Mutating a nanobody against a Pseudorhodoferax glutamine amidotransferase domain protein

The target is a glutamine amidotransferase type-2 domain-containing protein from Pseudorhodoferax, possibly just one domain of it: MDIAPGIMAVIARSSHEANVGVLVHVLRRYQAQVPLPPGQASGWWVITSRTPLIAFTADLPEFALWSPDGKDVLARSDDLLALRGHDGEPMRWRRARPSDSDPSKLRKPALRGGSRLGR

The starting binder is a nanobody: QVQLQESGGGLVQAGGSLRLSCAASGSIYSFNVMGWYRQAPGKQREFVAISVQGQEIYAGSVKGRFTISRDNAKNTVYLQMNSLEPEDTAVYYCNVANEDDQYWGQGTQVTVSA

The predicted pose of the binder on its target:
Amino acid sequence: MDIAPGIMAVIARSSHEANVGVLVHVLRRYQAQVPLPPGQASGWWVITSRTPLIAFTADLPEFALWSPDGKDVLARSDDLLALRGHDGEPMRWRRARPSDSDPSKLRKPALRGGSRLGR
Amino acid sequence: QVQLQESGGGLVQAGGSLRLSCAASGSIYSFNVMGWYRQAPGKQREFVAISVQGQEIYAGSVKGRFTISRDNAKNTVYLQMNSLEPEDTAVYYCNVANEDDQYWGQGTQVTVSA
Repeated sequence: MDIAPGIMAVIARSSHEANVGVLVHVLRRYQAQVPLPPGQASGWWVITSRTPLIAFTADLPEFALWSPDGKDVLARSDDLLALRGHDGEPMRWRRARPSDSDPSKLRKPALRGGSRLGR
Repeated sequence: QVQLQESGGGLVQAGGSLRLSCAASGSIYSFNVMGWYRQAPGKQREFVAISVQGQEIYAGSVKGRFTISRDNAKNTVYLQMNSLEPEDTAVYYCNVANEDDQYWGQGTQVTVSA
């Protein structure tokens, strides 16, 4: 199933094991201002999670989450598993959740570029 | 507020089997993701298996030997571990998550003797 804005997904594989299994909200397709990494068959998506994620700002290992600006966390389509509701349709998060529009009500997202967070 | 209770760990000979269970208790029952992670002494915690939406995802080192399953009515996730090897020795942690939060169990020791 294709990744799309507004759906819920799970990180199905990642360079850091602590990211695997984390439930994420897919916000939007990354509008690349620079060339995407070579060999990518899928695009990058801006994601959010209530669970901290480990992402790299540069020098990406295989299956890494990417944070080129140190704020947004990006995941490749191929590393995400889109969730489906009981009716077989994509499971969607609420667009205007207070937590999504009010940073003071969100848990702090992902450590950027960190390799030592889970210690 | 959710609490996880793991059980089923112990000592077993190589080639043997164990079944881990993890029951979640609390006022809210629904979890989209349930899974298992493990940590051997001196190593980082690593992914073992997750169950999500009728799909199962396994680490390569356990695929074919371990089976994850869940009982949503009991809010419980299981890990059937067959053909155990000494390298499977670790503390096994239950993990459950929904759109709001993620929870970890306290861990259960699995020891596989040669």

Residues are numbered sequentially along each chain, not by an antibody scheme. All structures and effects on binding here are computed, not measured.

The site spans strands, loops and a bit of helix. From the binder's CDR2, Ile50 rests on target Gly21 and Ile57 on target Ala12, while Gln53 lies against target Leu83 and Arg84 and hydrogen-bonds to the Arg84 backbone. Binder framework residue Phe47 covers target Glu17 and Val20, with its neighbour Glu46 near the like charge of Glu17. In the binder's CDR3, Asp100 forms a salt bridge with target Arg50.

Each round mutates the reference, the best design so far, and is compared with it.

Round 1. Does I50H/I57L/E99F bind at least as well as the reference?

Result: No, it is predicted to fall short. The mutations alter both CDR2 isoleucines and put a ring in place of CDR3's Glu99, which grazed target Met8, Leu23 and several arginines. No reliable pose emerges, so the cause is unclear. The starting design remains the reference.

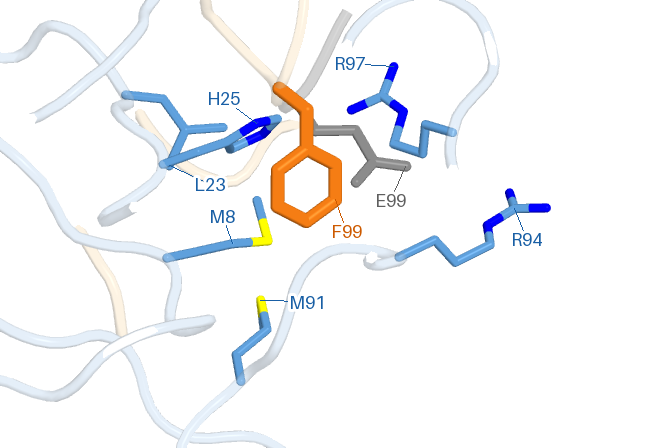
E99F laid onto the earlier pose near target Met8, Leu23 and Arg94, with the old side chain gray, the new one orange and target residues blue. Each close-up shows one of several predicted models, with close polar atoms joined by dashes; the discussion ignores those that don't recur across predictions.

Round 2. Is binding tighter, looser or the same with N32L/D100Y/D101G?

Result: Much tighter, by prediction. In CDR1, Asn32 only brushed target Met91, whereas Leu32 packs against both Leu83 and Met91, a plausible hydrophobic gain. Tyr100 gives up the salt bridge, and Gly101 loses a faint contact with target Arg50. The pose shifts, and binder Gln102 gains a hydrogen bond to target Thr51. No one mutation can take the credit, and all three enter the reference.

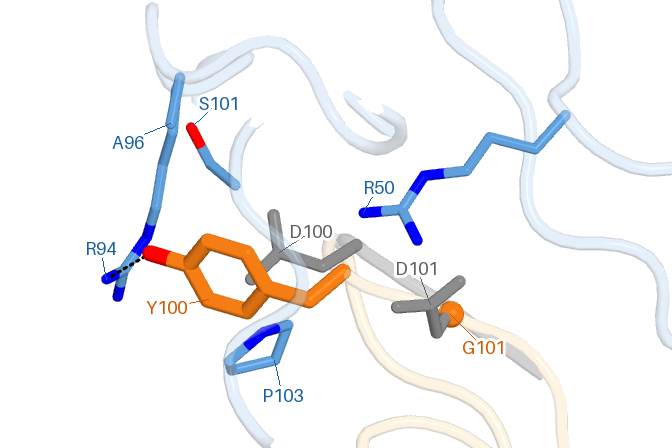
D100Y/D101G near target Arg50, Ala96 and Ser101, with the old binder laid onto the new pose.

Round 3. Does I57W cost anything in binding?

Result: Yes, a large loss is predicted. Ile57 sat against target Ala12, and with tryptophan there the binder finds no dependable pose. The large ring probably does not suit a spot that isoleucine fits closely.

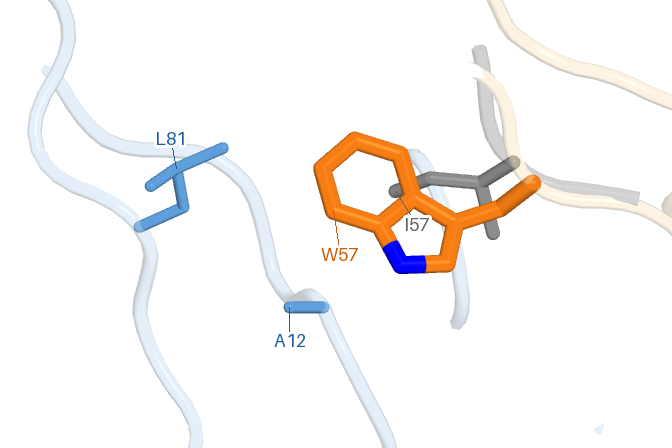
I57W with target Ala12 and Leu81.

Round 4. After Q53L/Y100F, does the binder bind more or less avidly?

Result: Far less avidly, the prediction suggests. Leu53 still meets target Leu83, but it loses Arg84 and has no amide for the backbone hydrogen bond. Phe100 settles against target Arg94 in a shifted pose. The lost bond is a likely cause, though it is not tested alone.

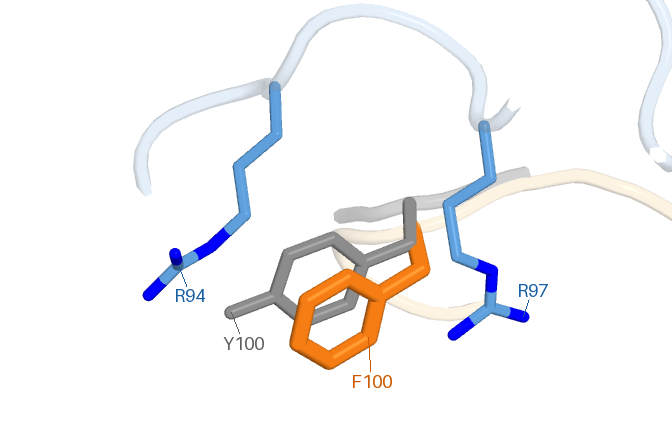
Y100F near target Arg94 and Arg97, with the old binder laid onto the new pose.

Round 5. Is Q53R/Y100E enhancing, neutral or detrimental?

Result: Strongly detrimental to predicted affinity. Arg53 lies on target Met91, abandoning glutamine's hold on Leu83 and Arg84, and Glu100 finds no lasting partner. As the pose shifts, binder Val52 gains target Leu83 but binder Phe47 comes off target Glu17. Arginine can donate hydrogen bonds, yet it does not reproduce glutamine's.

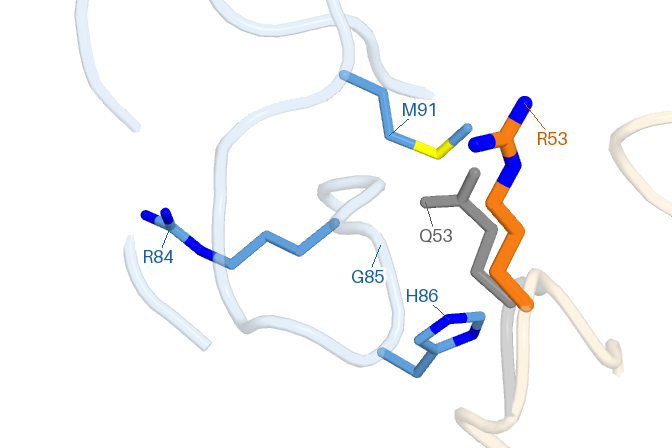
Q53R near target Arg84 and Met91, with the old binder laid onto the new pose.

Round 6. Does I28S/Q55R/G101D clear the bar set by the reference?

Result: Yes, it is predicted to roughly match it. The pose shifts, but CDR1 position 28 has no steady contact either way, Arg55 lies on target Leu81 as Gln55 did, and Asp101 only grazes target Arg50. These positions seem tolerant. The reference stays.

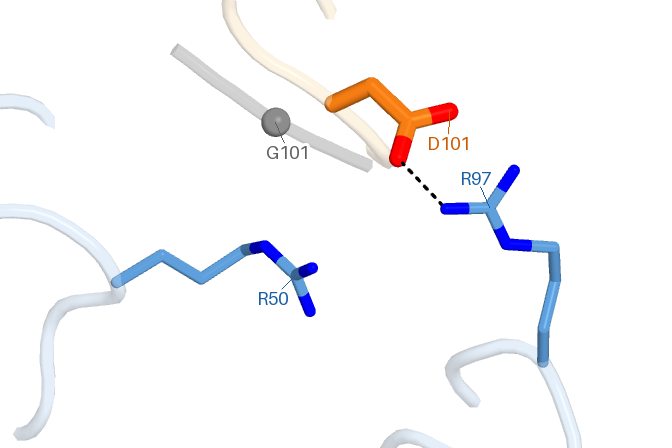
G101D with target Arg50 and Arg97.

Round 7. What is the verdict on L32R/V52G/N98I: tighter, looser or the same?

Result: Much looser, as modelled, with no credible pose. Arginine brings a charge to the position that faced target Leu83 and Met91, and glycine removes Val52's light touch on target Leu81 and Leu83. Either could hurt, as could replacing Asn98 beside target Leu23.

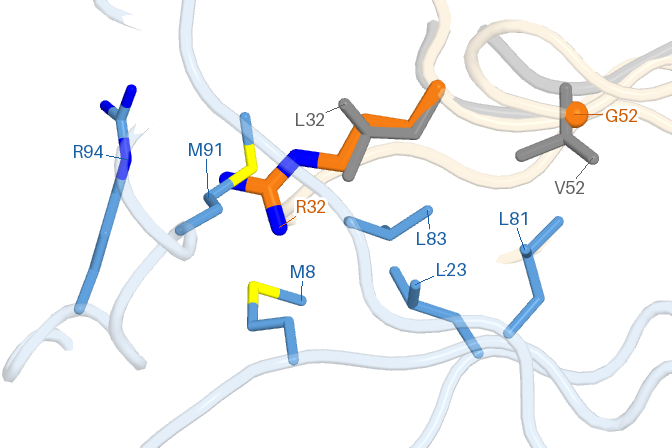
L32R/V52G laid onto the earlier pose near target Leu81, Leu83 and Met91.

Round 8. Does I50G carry a cost in binding?

Result: Yes, a heavy predicted cost. Ile50 covered target Gly21, and glycine makes no steady contact. The binder shifts and picks up target Met8, Val10 and Arg94, but its Phe47 leaves target Glu17. Since Gly21 has no side chain, the binder apparently must supply the bulk here.

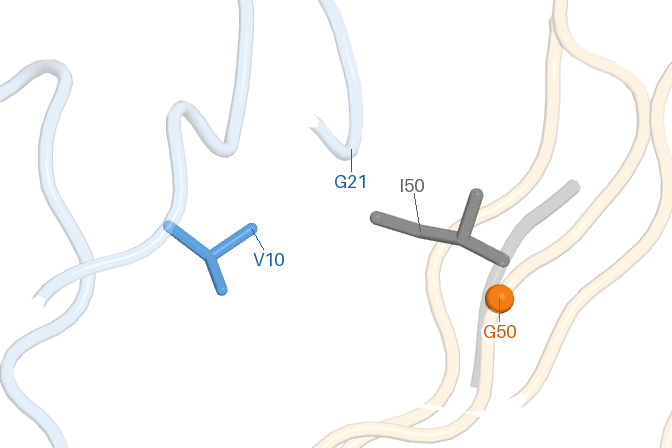
I50G with target Val10 and Gly21.

Round 9. Is binding more or less avid after L32I?

Result: More avid, by prediction. Ile32 keeps target Leu83 and Met91 and adds Leu23, while binder Gln102 packs against target Thr51 in a shifted pose. Leucine and isoleucine are the same size, so branching nearer the backbone probably fits this hydrophobic patch better. This becomes the reference.

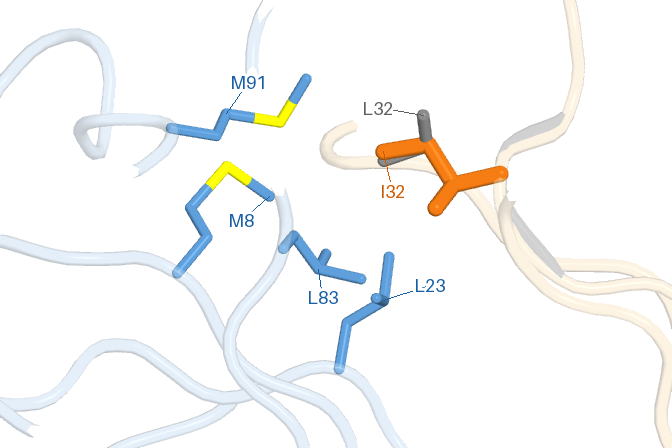
L32I near target Leu23, Leu83 and Met91, with the old binder laid onto the new pose.

Round 10. Is Q53I/N98V enhancing, neutral or detrimental?

Result: Strongly detrimental, as computed. Ile53 moves to target His86, giving up Leu83 and the Arg84 hydrogen bond, while Val98 skims target Leu23 as asparagine did. The shifted binder gains contacts with target Leu81 and Arg50, but its Ile32 leaves target Leu83 and its Phe47 loses a backbone hydrogen bond to target Glu17.

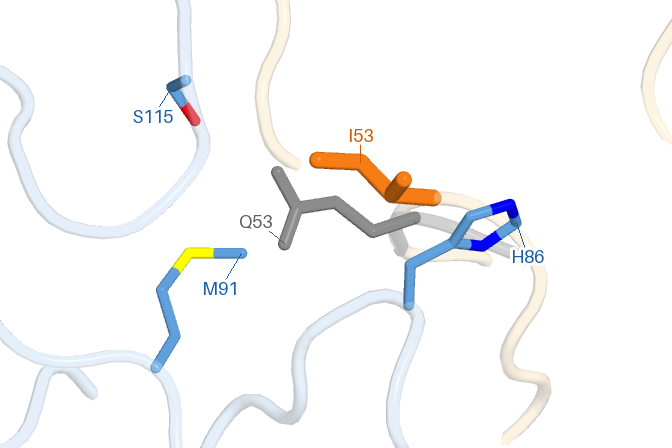
Q53I near target His86 and Met91, with the old binder laid onto the new pose.

Round 11. Is Q53Y at least as good as the reference?

Result: No, it is predicted to fall far short. Tyr53 loses target Leu83 and the Arg84 bond, only brushing His86, and the binder adopts a different pose. This single mutation supports the idea that Gln53 anchors the binder.

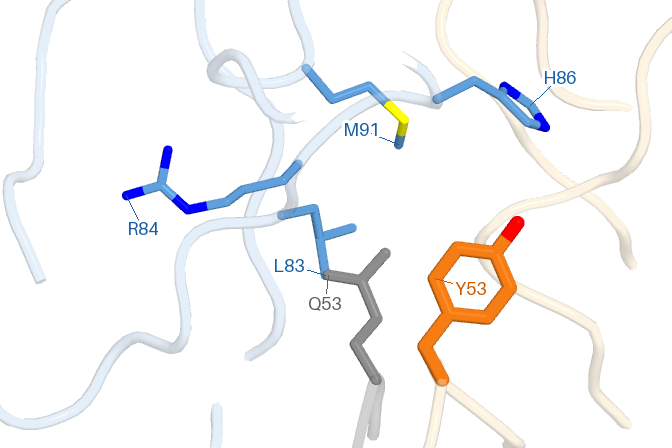
Q53Y with target Leu83, Arg84 and His86.

Round 12. Does E99N make binding tighter, looser or the same?

Result: Much looser, by prediction. Glu99 rested on target Met8. In a shifted pose, Asn99 keeps that contact and adds target Met91 and a backbone-to-backbone hydrogen bond with Arg94, so the contacts do not explain the loss. The negative charge may matter near the target's arginines.

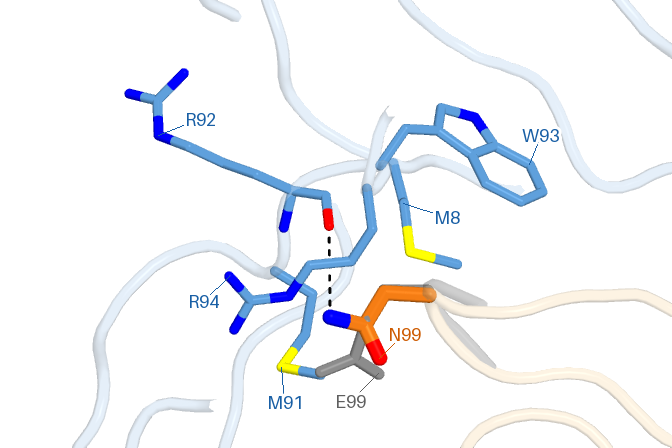
E99N near target Met8, Met91 and Arg94, with the old binder laid onto the new pose.

Round 13. Does I32T/I57L cost any binding?

Result: Yes, a loss is predicted. In a different pose, Thr32 keeps target Met91 and hydrogen-bonds to the Arg84 backbone, but loses Leu23 and Leu83. Leu57 leaves target Ala12 and merely skims Val10 and Gly21. The new polar bond seems not to repay the lost packing.

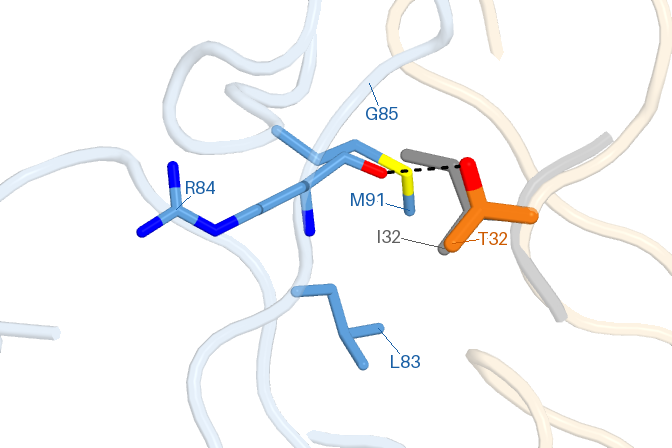
I32T near target Leu83, Arg84 and Met91, with the old binder laid onto the new pose.

Round 14. Does V52A/Q53W/A97M bind more or less avidly?

Result: Far less avidly, it is predicted, and no trustworthy pose forms. Tryptophan replaces the Gln53 anchor, a likely cause. However, Val52 near target Leu81 shrinks and CDR3's Ala97 near target Leu23 grows at the same time.

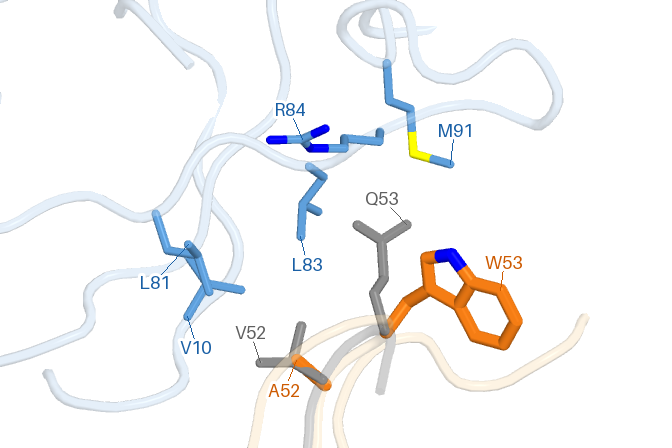
V52A/Q53W laid onto the earlier pose near target Leu81, Leu83 and Arg84.

Round 15. Is A97R/Y100D enhancing, neutral or detrimental?

Result: Enhancing, as modelled. Ala97 hardly reached target Leu23, whereas the binder's new Arg97 lies along target Gly21, Val22 and Leu23 and hydrogen-bonds to the Gly21 backbone. Asp100 only grazes target Arg50, as tyrosine did, and binder Gln102 loses its packing on target Thr51. The contacts point to arginine's long reach, though it is not tested alone. Both mutations enter the reference.

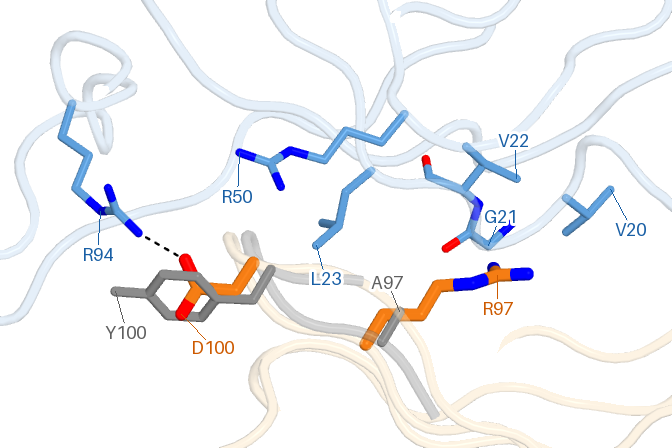
A97R/Y100D with target Gly21, Val22, Leu23 and Arg50.

Round 16. Does I32N/R97A measure up to the reference?

Result: No, it is predicted to fall far short. Asn32 trades target Leu23 and Leu83 for Met91 and a bond to the Arg84 backbone, and Ala97 loses all of arginine's contacts. The pose shifts, and binder Tyr37 reaches target Gly21, but binder Phe47 loses its bond to target Glu17. Together, positions 32 and 97 appear to matter greatly.

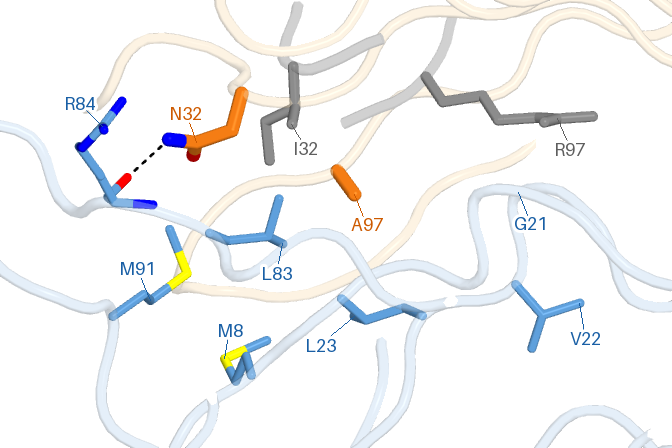
I32N/R97A with target Gly21, Leu23, Leu83 and Arg84.

Round 17. Is I50E/I57Q/E99K tighter, looser or the same?

Result: Much looser, by prediction, with no reliable pose. Polar side chains replace the isoleucines on target Gly21 and Ala12, and the charge beside target Met8 is reversed. Any of the three could be responsible.

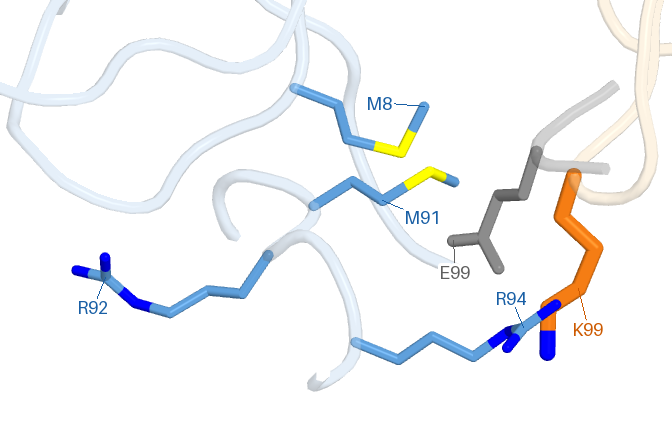
E99K laid onto the earlier pose near target Met8, Arg92 and Arg94.

Round 18. Does I57A cost anything in binding?

Result: Yes, predicted binding drops. Alanine only brushes target Ala12, where isoleucine packed against it, and a new contact between binder Val33 and target Val10 does not compensate. With round 3, this suggests the spot needs a medium-sized side chain.

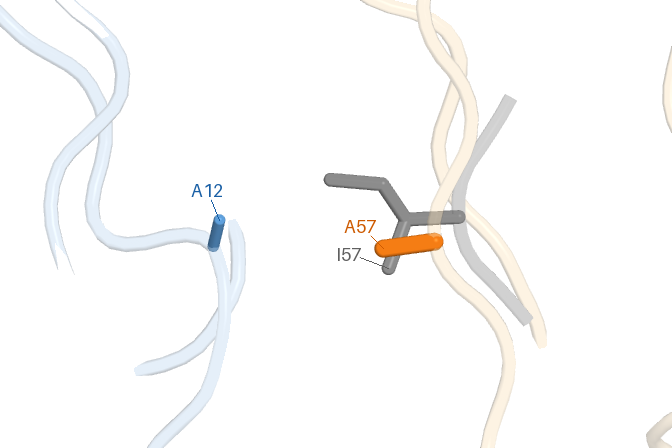
I57A with target Ala12.

The best design overall comes from round 15: QVQLQESGGGLVQAGGSLRLSCAASGSIYSFIVMGWYRQAPGKQREFVAISVQGQEIYAGSVKGRFTISRDNAKNTVYLQMNSLEPEDTAVYYCNVRNEDGQYWGQGTQVTVSA

It differs from the start by N32I/A97R/D101G and is predicted to bind far better, with a confidently modelled interface.

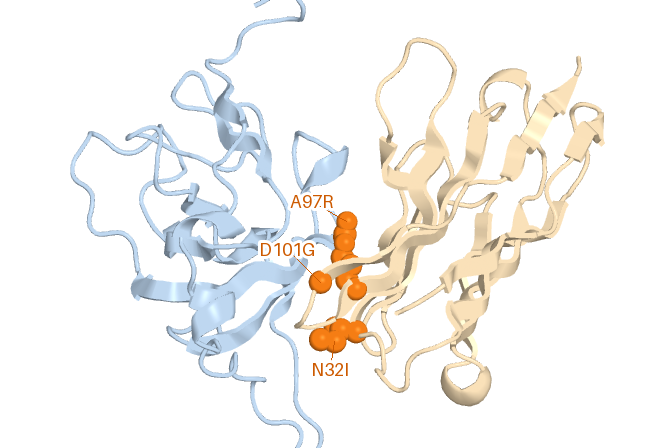
The whole final complex, with the target pale blue, the binder pale orange and the side chains that differ from the start as orange spheres.

The predictions favor hydrophobic packing combined with hydrogen bonds to this target's backbone. They favor isoleucine at binder position 32 against target Leu23 and Leu83, at 50 over target Gly21, and at 57 against target Ala12. They favor glutamine at 53, bonded to the target's Arg84 backbone, and glutamate at 99 by target Met8. Arginine at 97, along target Gly21 to Leu23, is probably favored too. Binder Phe47 and Tyr37, never mutated, add hydrogen bonds at target Glu17 and Val20.

Binder positions 28, 55 and 101 look more forgiving, and the starting salt bridge from 100 appears dispensable. The predictions argue against replacing Gln53 or Glu99, removing the bulk at 50, and making 57 much larger or smaller. Polar residues at 32 also look unfavorable, although they are tested only alongside other mutations.